# Editing a nanobody against a Bradyrhizobium DUF6894 domain-containing protein

Target sequence: MRFFFNVQDRLRIEDEVGREFSLASEAVAFAKHLAADIRCLETAVRPTLAIEVVAETAERIHREPVFA

Starting nanobody, numbered sequentially: QVQLVESGGGLVQAGGSLRLSCAASESISSFFGVGWFRQAPGPEREFVATILIKYDITYYRNSVKGRFTISRDNAKNTVYLQMNNMKPEDTAVYYCAAISRSIRREFGDPNYWGQGTQVTVSS

Structure prediction before any mutation:
């Protein structure tokens, strides 16, 4: 199944291509790694910054905050 | 020191196509992302498109979705922007940029910048 990894802050930037995973839990793990890398690169706390995981069915699977 | 060199700019008719190239002086795999920004007459450079190299995820400004495509060739250390169905509002200086820190204002805080290439879309 294909999952999309949108960047959310004050604006939403959509992933137009997506990535294939067998399980939704794998897509969530991928989003957690991406969010962790972004956090390491950020020089200031952005409390609304998150990665939104959306399935190809348009179901919103998960929201991973970059800053806890 | 990282150098980014843009090429492929020029004059194009509305509805036409143009492909920009960004050649990096080192492996693009060393960056978090590589992207394209543009500046029309006005105060700010605006985000156009980015590719997160490690994750192979692409993001686009809403006004270019479906018309522009960002891609890469790791062997050539080059990132491309294919611009189709171009409009007069796409007229700008286009900058290649490497992102090694923060995603801000649609990835607007890169560490390294190219010199820019002029793109002009005539009606």
């Amino acid at each position: 199944m294909r999952f999309f990894f949108n960047v959310q802050d004050r604006l939403r930037i959509e992933d137009e291509v997506g990535r294939e995973f067998s399980l939704a839990s794998e897509a969530v793990a991928f989003a957690k790694h991406l969010a962790a890398d972004i956090r390491c690169l950020e020089t200031a706390v952005r409390p609304t910054l998150a990665i939104e995981v959306v399935a190809e069915t348009a179901e919103r699977i998960h929201r991973e905050p970059v800053f806890a | 020191q990282v150098q980014l060199v843009e090429s492929g700019g020029g004059l194009v008719q509305a509805g036409g196509s143009l492909r920009l190239s960004c050649a990096a002086s080192e492996s693009i795999s060393s960056f978090f992302g590589v992207g394209w920004f543009r500046q029309a007459p006005g105060p700010e450079r605006e985000f156009v498109a980015t590719i997160l190299i490690k994750y192979d995820i692409t993001y686009y400004r809403n006004s270019v979705k479906g018309r522009f495509t960002i891609s890469r060739d790791n062997a050539k250390n080059t990132v491309y922007l294919q611009m189709n169905n171009m409009k007069p509002e796409d007229t700008a200086v286009y900058y290649c940029a490497a992102i090694s820190r923060s995603i801000r204002r649609e990835f607007g805080d890169p560490n390294y910048w190219g010199q820019g290439t002029q793109v002009t879309v005539s009606s």

All structures and binding changes here are computed predictions, with no confirmation by measurement.

## Phe32 to Leu

Computed against the starting design, our first reference, Phe32 to Leu is negative for binding. This CDR1 ring rests against Leu34, Ile38 and Leu41 on a target helix, whereas leucine keeps only Leu41. Despite small contact gains elsewhere, the smaller side chain probably covers this hydrophobic patch too poorly. Phe32 stays.

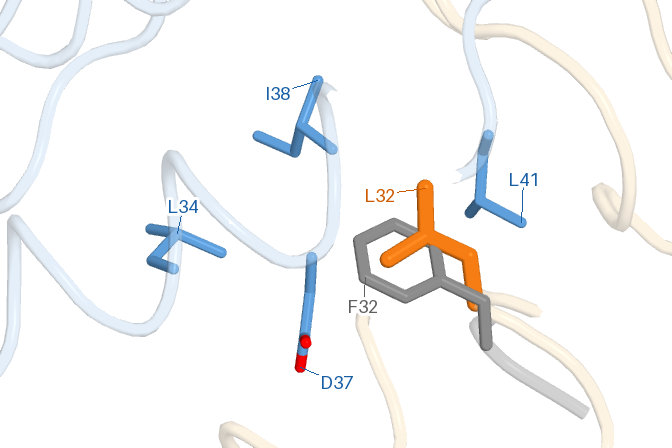
Phe32 to Leu near target Leu34, Ile38 and Leu41, with the old side chain gray, the new one orange and target residues blue. These views use one predicted model apiece and draw its polar contacts as dashes; the text counts only contacts that most of the models share.

## Glu106 to Ser

The Glu106 to Ser substitution enhances predicted affinity. The CDR3 glutamate has no stable contact, while serine hydrogen-bonds to Thr43 in a target loop. Removing a negative charge near the target's Glu42 may also help. This candidate becomes the reference.

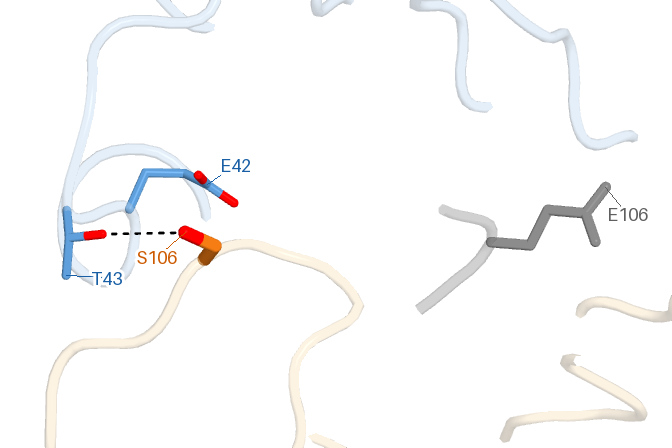
Glu106 to Ser near target Glu42 and Thr43, with the old binder overlaid on the new pose.

## Phe32 to Tyr

Phe32 to Tyr in the binder: likely a poorer binder than the reference. Tyrosine keeps the target's Leu41 but trades Ile38 for Asp37, suggesting that its hydroxyl suits the hydrophobic patch poorly. As with leucine, Ile38 is lost, and we keep phenylalanine.

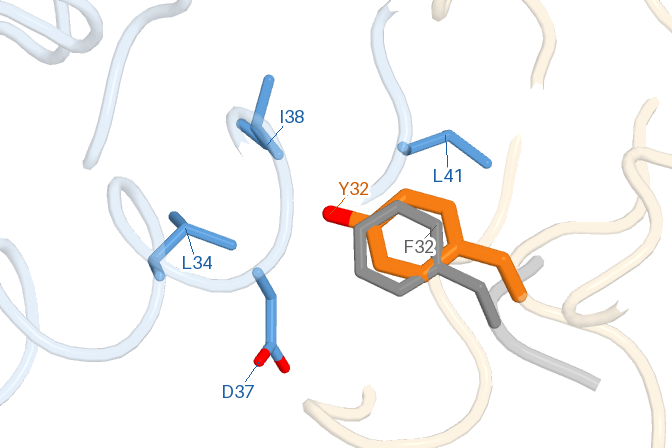
Phe32 to Tyr near target Leu34, Asp37, Ile38 and Leu41.

## Ile99 to His

With Ile99 to His in CDR3, predicted binding improves. Isoleucine has no lasting contact, but histidine lies against the target's Leu41. The binder's Phe32 also regains target Leu34, and its Ser106 exchanges target Thr43 for Arg46, so the benefit may partly reflect a better seating of the loops. This is the new reference.

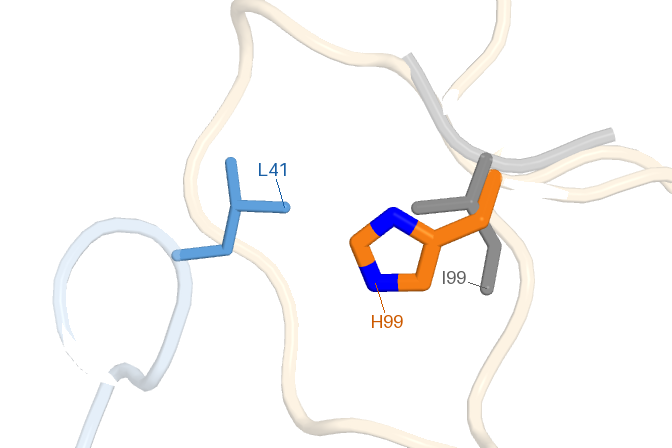
Ile99 to His beside target Leu41.

## Lys54 to Gly

With Lys54 to Gly, the modelled association seems to hold. This CDR2 lysine hydrogen-bonds to the target's His33 and forms a salt bridge with Asp37. Glycine does neither, although the binder's Tyr55 gains a hydrogen bond to the target's Leu34 backbone. That may compensate, or the salt bridge may be worth little in competition with water. The reference is unchanged.

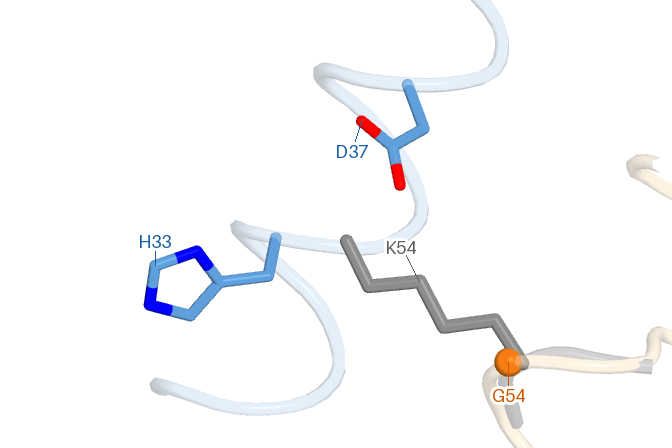
Lys54 to Gly near target His33 and Asp37.

## Lys54 to Glu, His99 to Leu, Arg104 to Lys and Ser106 to Glu

Computed against the reference, these edits together are negative for binding. Glu54 replaces the salt bridge with a like charge near target Asp37, and Leu99 only grazes target Leu41. In CDR3, Lys104 touches target Cys40 and Leu41 but lacks arginine's hydrogen bond to the Glu42 backbone, while Glu106 loses serine's bonds to Glu42 and Arg46. Any of these could contribute, and none is kept.

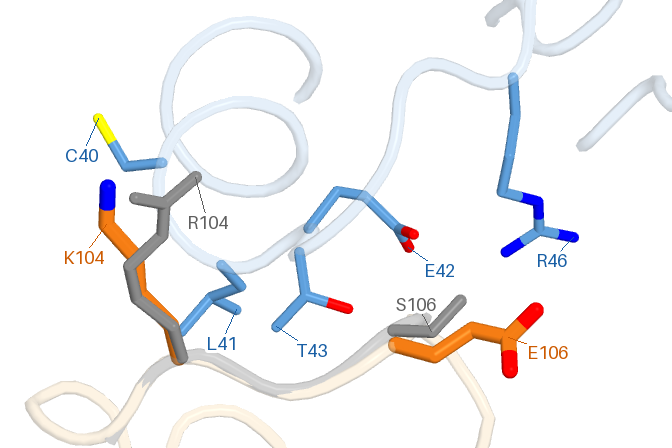
Arg104 to Lys and Ser106 to Glu near target Cys40, Leu41, Glu42, Thr43 and Arg46.

## Lys54 to Gly, Tyr55 to His, His99 to Asn and Ser106 to Tyr

These substitutions sharply reduce predicted affinity and are discarded. The candidate cannot be placed reliably, so only the old contacts guide us. In CDR2, Tyr55 lies against the target's Phe30, His33 and Leu34 and hydrogen-bonds to Asp37 and the His33 backbone, while its own backbone binds Arg19. Replacing it is a plausible cause, though positions 99 and 106 also hold useful residues.

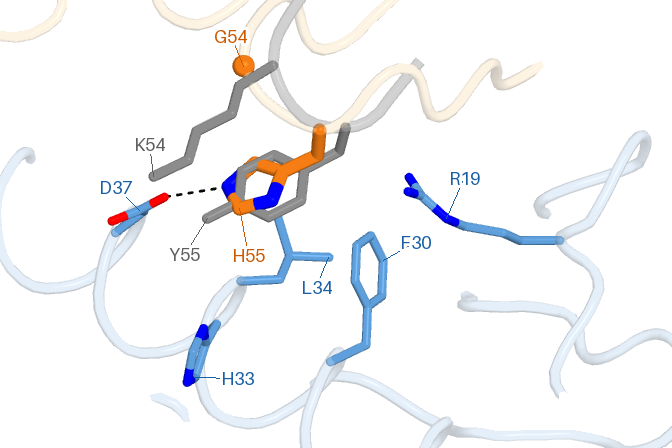
Tyr55 to His and Lys54 to Gly near target Arg19, Phe30, His33, Leu34 and Asp37.

## Arg101 to Lys

Arg101 to Lys in the binder: likely on par with the reference, which stays. Both CDR3 residues are positively charged and merely brush the target's Leu41, so the exchange probably has little to disturb.

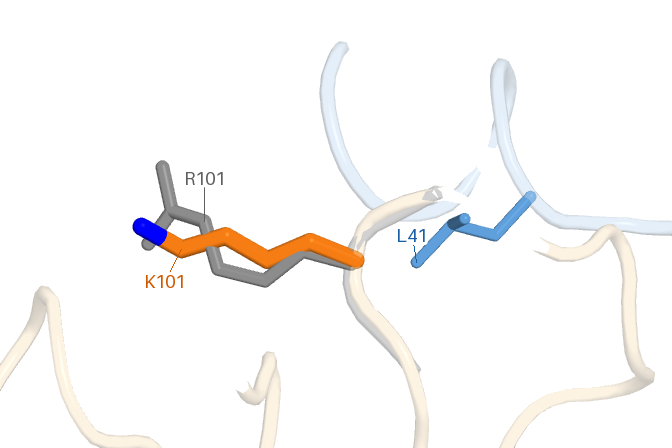
Arg101 to Lys beside target Leu41.

## Tyr55 to Val, Ile57 to Lys, Arg105 to Tyr and Phe107 to Glu

For this combination, predicted binding worsens greatly, and no dependable pose emerges. Besides removing Tyr55, it puts charges where Ile57 in CDR2 meets target Phe5, Asp15 and Phe30, and where Phe107 in CDR3 meets target Val7 and Ile38. Burying charge against mostly hydrophobic surfaces is usually costly, but the edits cannot be judged separately. All are dropped.

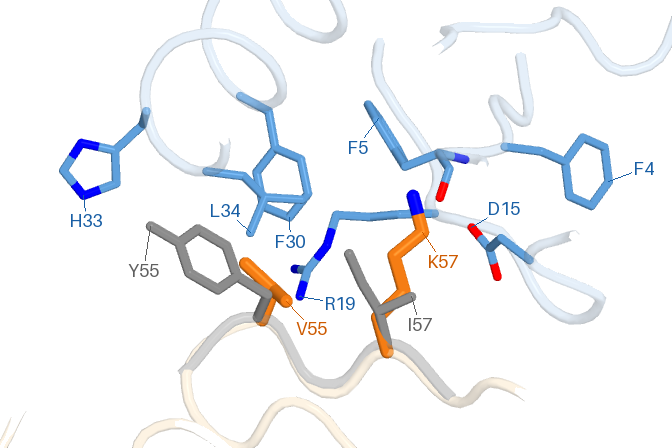
Tyr55 to Val and Ile57 to Lys, overlaid on the earlier pose, near target Phe5, Asp15, Phe30 and Leu34.

## Tyr55 to Thr

With Tyr55 to Thr, the modelled association seems to deteriorate severely, leaving no trustworthy pose. Threonine retains a hydroxyl but is probably too short to cover the target's Phe30 and Leu34 and reach Asp37. This edit isolates position 55, and tyrosine stays.

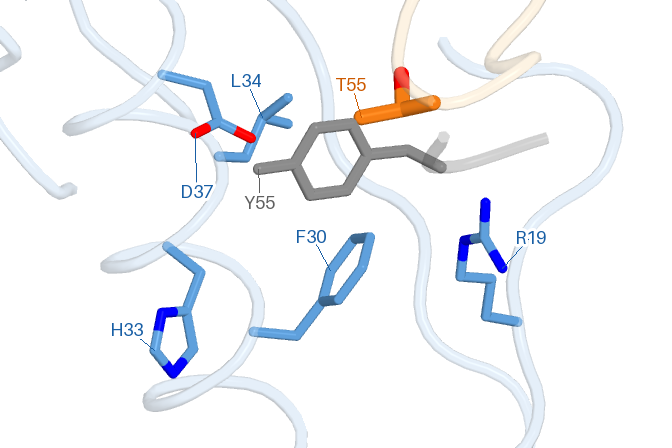
Tyr55 to Thr near target Phe30, His33, Leu34 and Asp37.

## Phe107 to Ile

Computed against the reference, Phe107 to Ile is flat for binding and is not adopted. Isoleucine keeps the contact with target Ile38 and the backbone hydrogen bond to Glu42. It gives up target Val7 and Arg46 but settles against Leu41 and Glu42. A nonaromatic hydrophobic residue apparently serves here too.

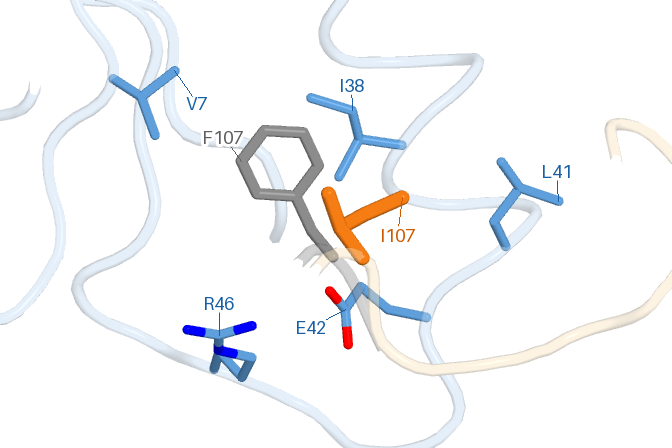
Phe107 to Ile near target Val7, Ile38, Leu41, Glu42 and Arg46.

## Tyr55 to Met

The Tyr55 to Met substitution greatly reduces predicted affinity, and the pose becomes uncertain. Methionine is long and hydrophobic, but it has neither a flat ring for the target helix nor a hydroxyl for Asp37. Hydrophobic bulk alone seems insufficient, and the edit is dropped.

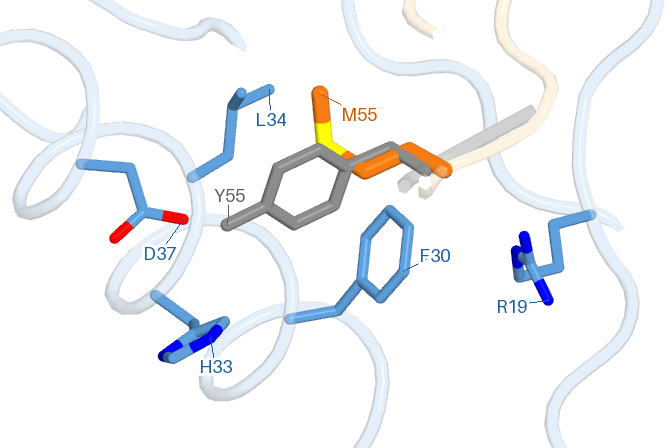
Tyr55 to Met, overlaid on the earlier pose, near target Phe30, His33, Leu34 and Asp37.

## Lys54 to Leu, Tyr59 to Trp, Arg101 to Ala and Phe107 to Tyr

These edits in the binder: likely a far poorer binder than the reference, which stays. No credible pose is found, even with Tyr55 intact. Tyr59 in CDR2 normally hydrogen-bonds to the backbone of the target's strand residue Phe5 and nestles among Val7, Ile13, Glu14 and Asp15. Tryptophan would lose that hydroxyl and could crowd the site, although the other edits may share responsibility.

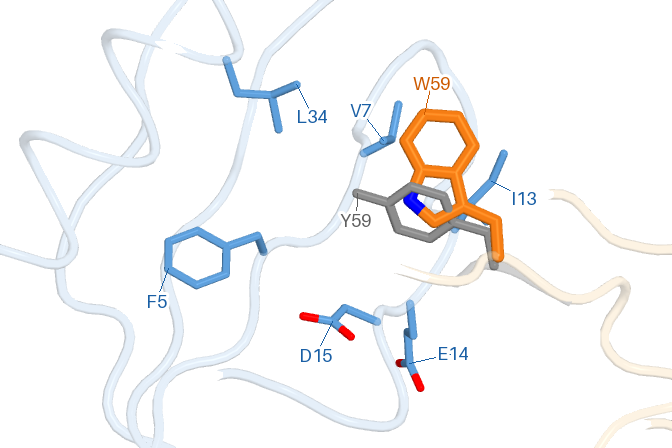
Tyr59 to Trp, overlaid on the earlier pose, near target Phe5, Val7, Ile13, Glu14 and Asp15.

## Tyr55 to Arg, Thr58 to Leu, Arg105 to Thr and Ser106 to Phe

For this set, predicted binding worsens drastically, and it is discarded. Arginine could in principle pair with the target's Asp37, but no reliable pose supports that. Losing Tyr55 may be explanation enough, so we learn little about the accompanying edits.

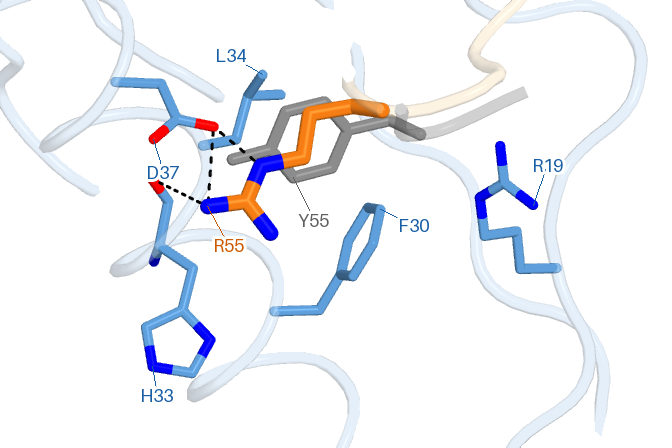
Tyr55 to Arg near target Phe30, His33, Leu34 and Asp37.

## Tyr55 to Asp

With Tyr55 to Asp, the modelled association seems to deteriorate steeply, with no well-defined placement. Aspartate removes the ring and would bring negative charge toward the target's Asp37. Since uncharged replacements also fare badly, losing tyrosine's fit is probably the common cause. The reference stands.

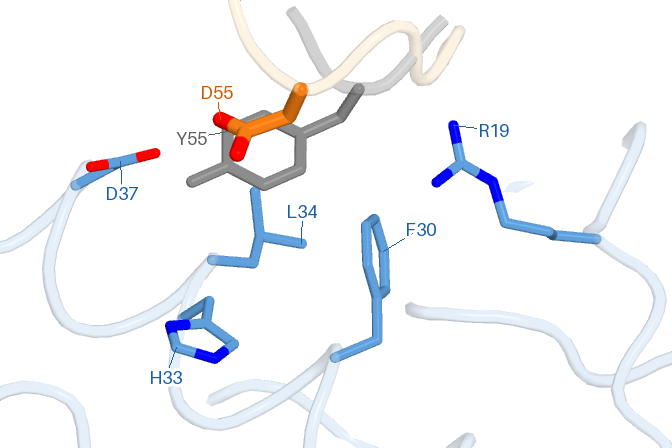
Tyr55 to Asp near target Phe30, His33, Leu34 and Asp37.

## Thr58 to Glu, Ser102 to Leu, Ser106 to His and Phe107 to Arg

Computed against the reference, these edits are strongly negative for binding. In CDR2, Thr58 only skims a target loop, whereas Glu58 forms a backbone-to-backbone hydrogen bond with its Glu16 and touches Val17. Leu102 reaches target Val7. However, His106 and Arg107 make no stable contacts, and the binder's Arg105 loses its backbone bond to target Leu41. The loosened CDR3 probably outweighs the gains, and nothing is kept.

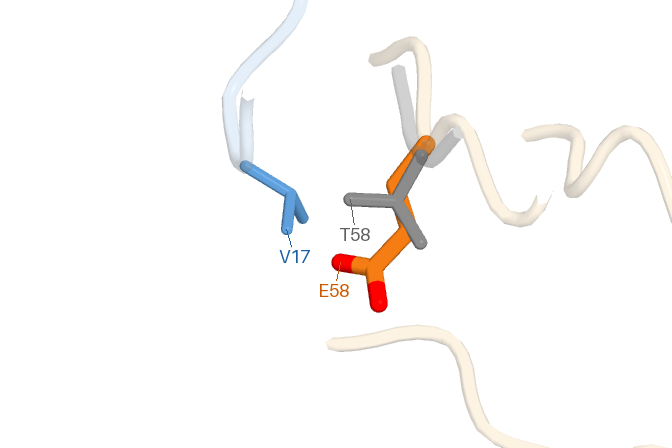
Thr58 to Glu beside target Val17.

## Val34 to Met, Lys54 to Gly, Thr58 to Ile and Arg101 to Lys

Together, these substitutions enhance predicted affinity, and the candidate becomes the reference. Ile58 makes the backbone bond to target Glu16 and leans on Val17, as Glu58 does, but with a hydrophobic side chain and with the CDR3 contacts preserved. The binder's position 34, in CDR1, has no steady contact before or after, and Gly54 and Lys101 are each neutral alone. Ile58 is therefore a plausible contributor, but it is not tested by itself, and Met34 could act indirectly.

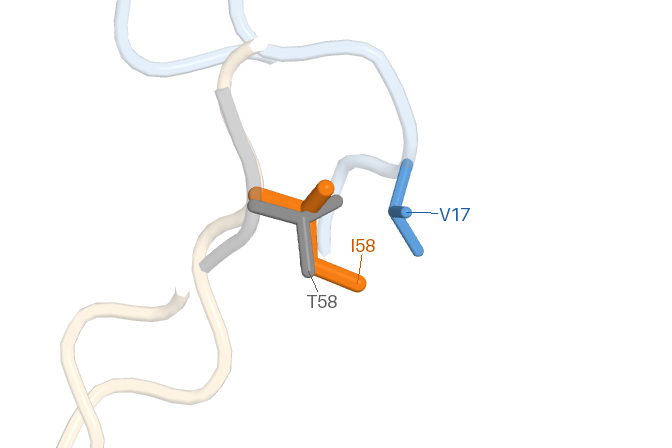
Thr58 to Ile beside target Val17.

## The resulting design

The best design overall carries Val34 to Met, Lys54 to Gly, Thr58 to Ile, Ile99 to His, Arg101 to Lys and Glu106 to Ser. It is predicted to bind far better than the start, with moderate confidence in the modelled interface.

Final sequence: QVQLVESGGGLVQAGGSLRLSCAASESISSFFGMGWFRQAPGPEREFVATILIGYDIIYYRNSVKGRFTISRDNAKNTVYLQMNNMKPEDTAVYYCAAHSKSIRRSFGDPNYWGQGTQVTVSS

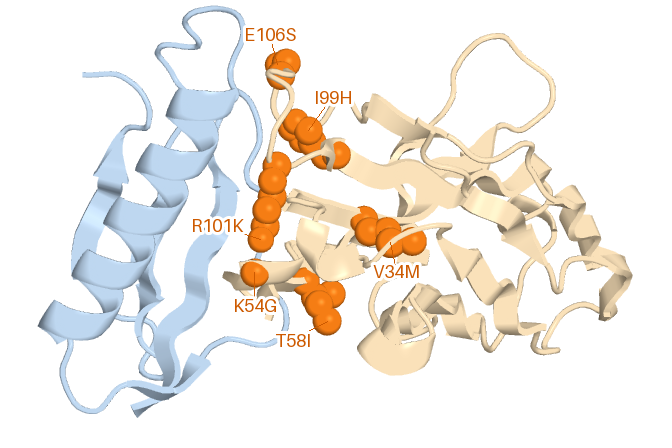
The final complex, with the target pale blue, the binder pale orange and side chains that differ from the start as orange spheres.

## What this target wants from a binder

The predictions favor hydrophobic cover for the target helix from Phe30 to Leu41, with hydrogen bonds around it. The binder's Tyr55 is the clearest requirement, supplying both a ring and a polar tip, and no tested replacement is tolerated. Position 32 favors phenylalanine over leucine or tyrosine, while position 107 accepts phenylalanine or isoleucine.

Along the target's strand and acidic loop, the favored design keeps hydrophobic Ile57 and Ile58, the ring and hydroxyl of Tyr59, and framework Lys65, which forms salt bridges with target Glu14 and Glu16. None of these is tested alone. In CDR3, the predictions prefer histidine to isoleucine at 99 and a small, neutral serine at 106, whose hydrogen bonds join those of neighboring residues along the target's Leu41 to Arg46. Positions 54 and 101 have some latitude.

The predictions argue against replacing Tyr55 or placing glutamate at 106. Less directly, they discourage acid at 54 and charges at the hydrophobic contacts of 57 and 107.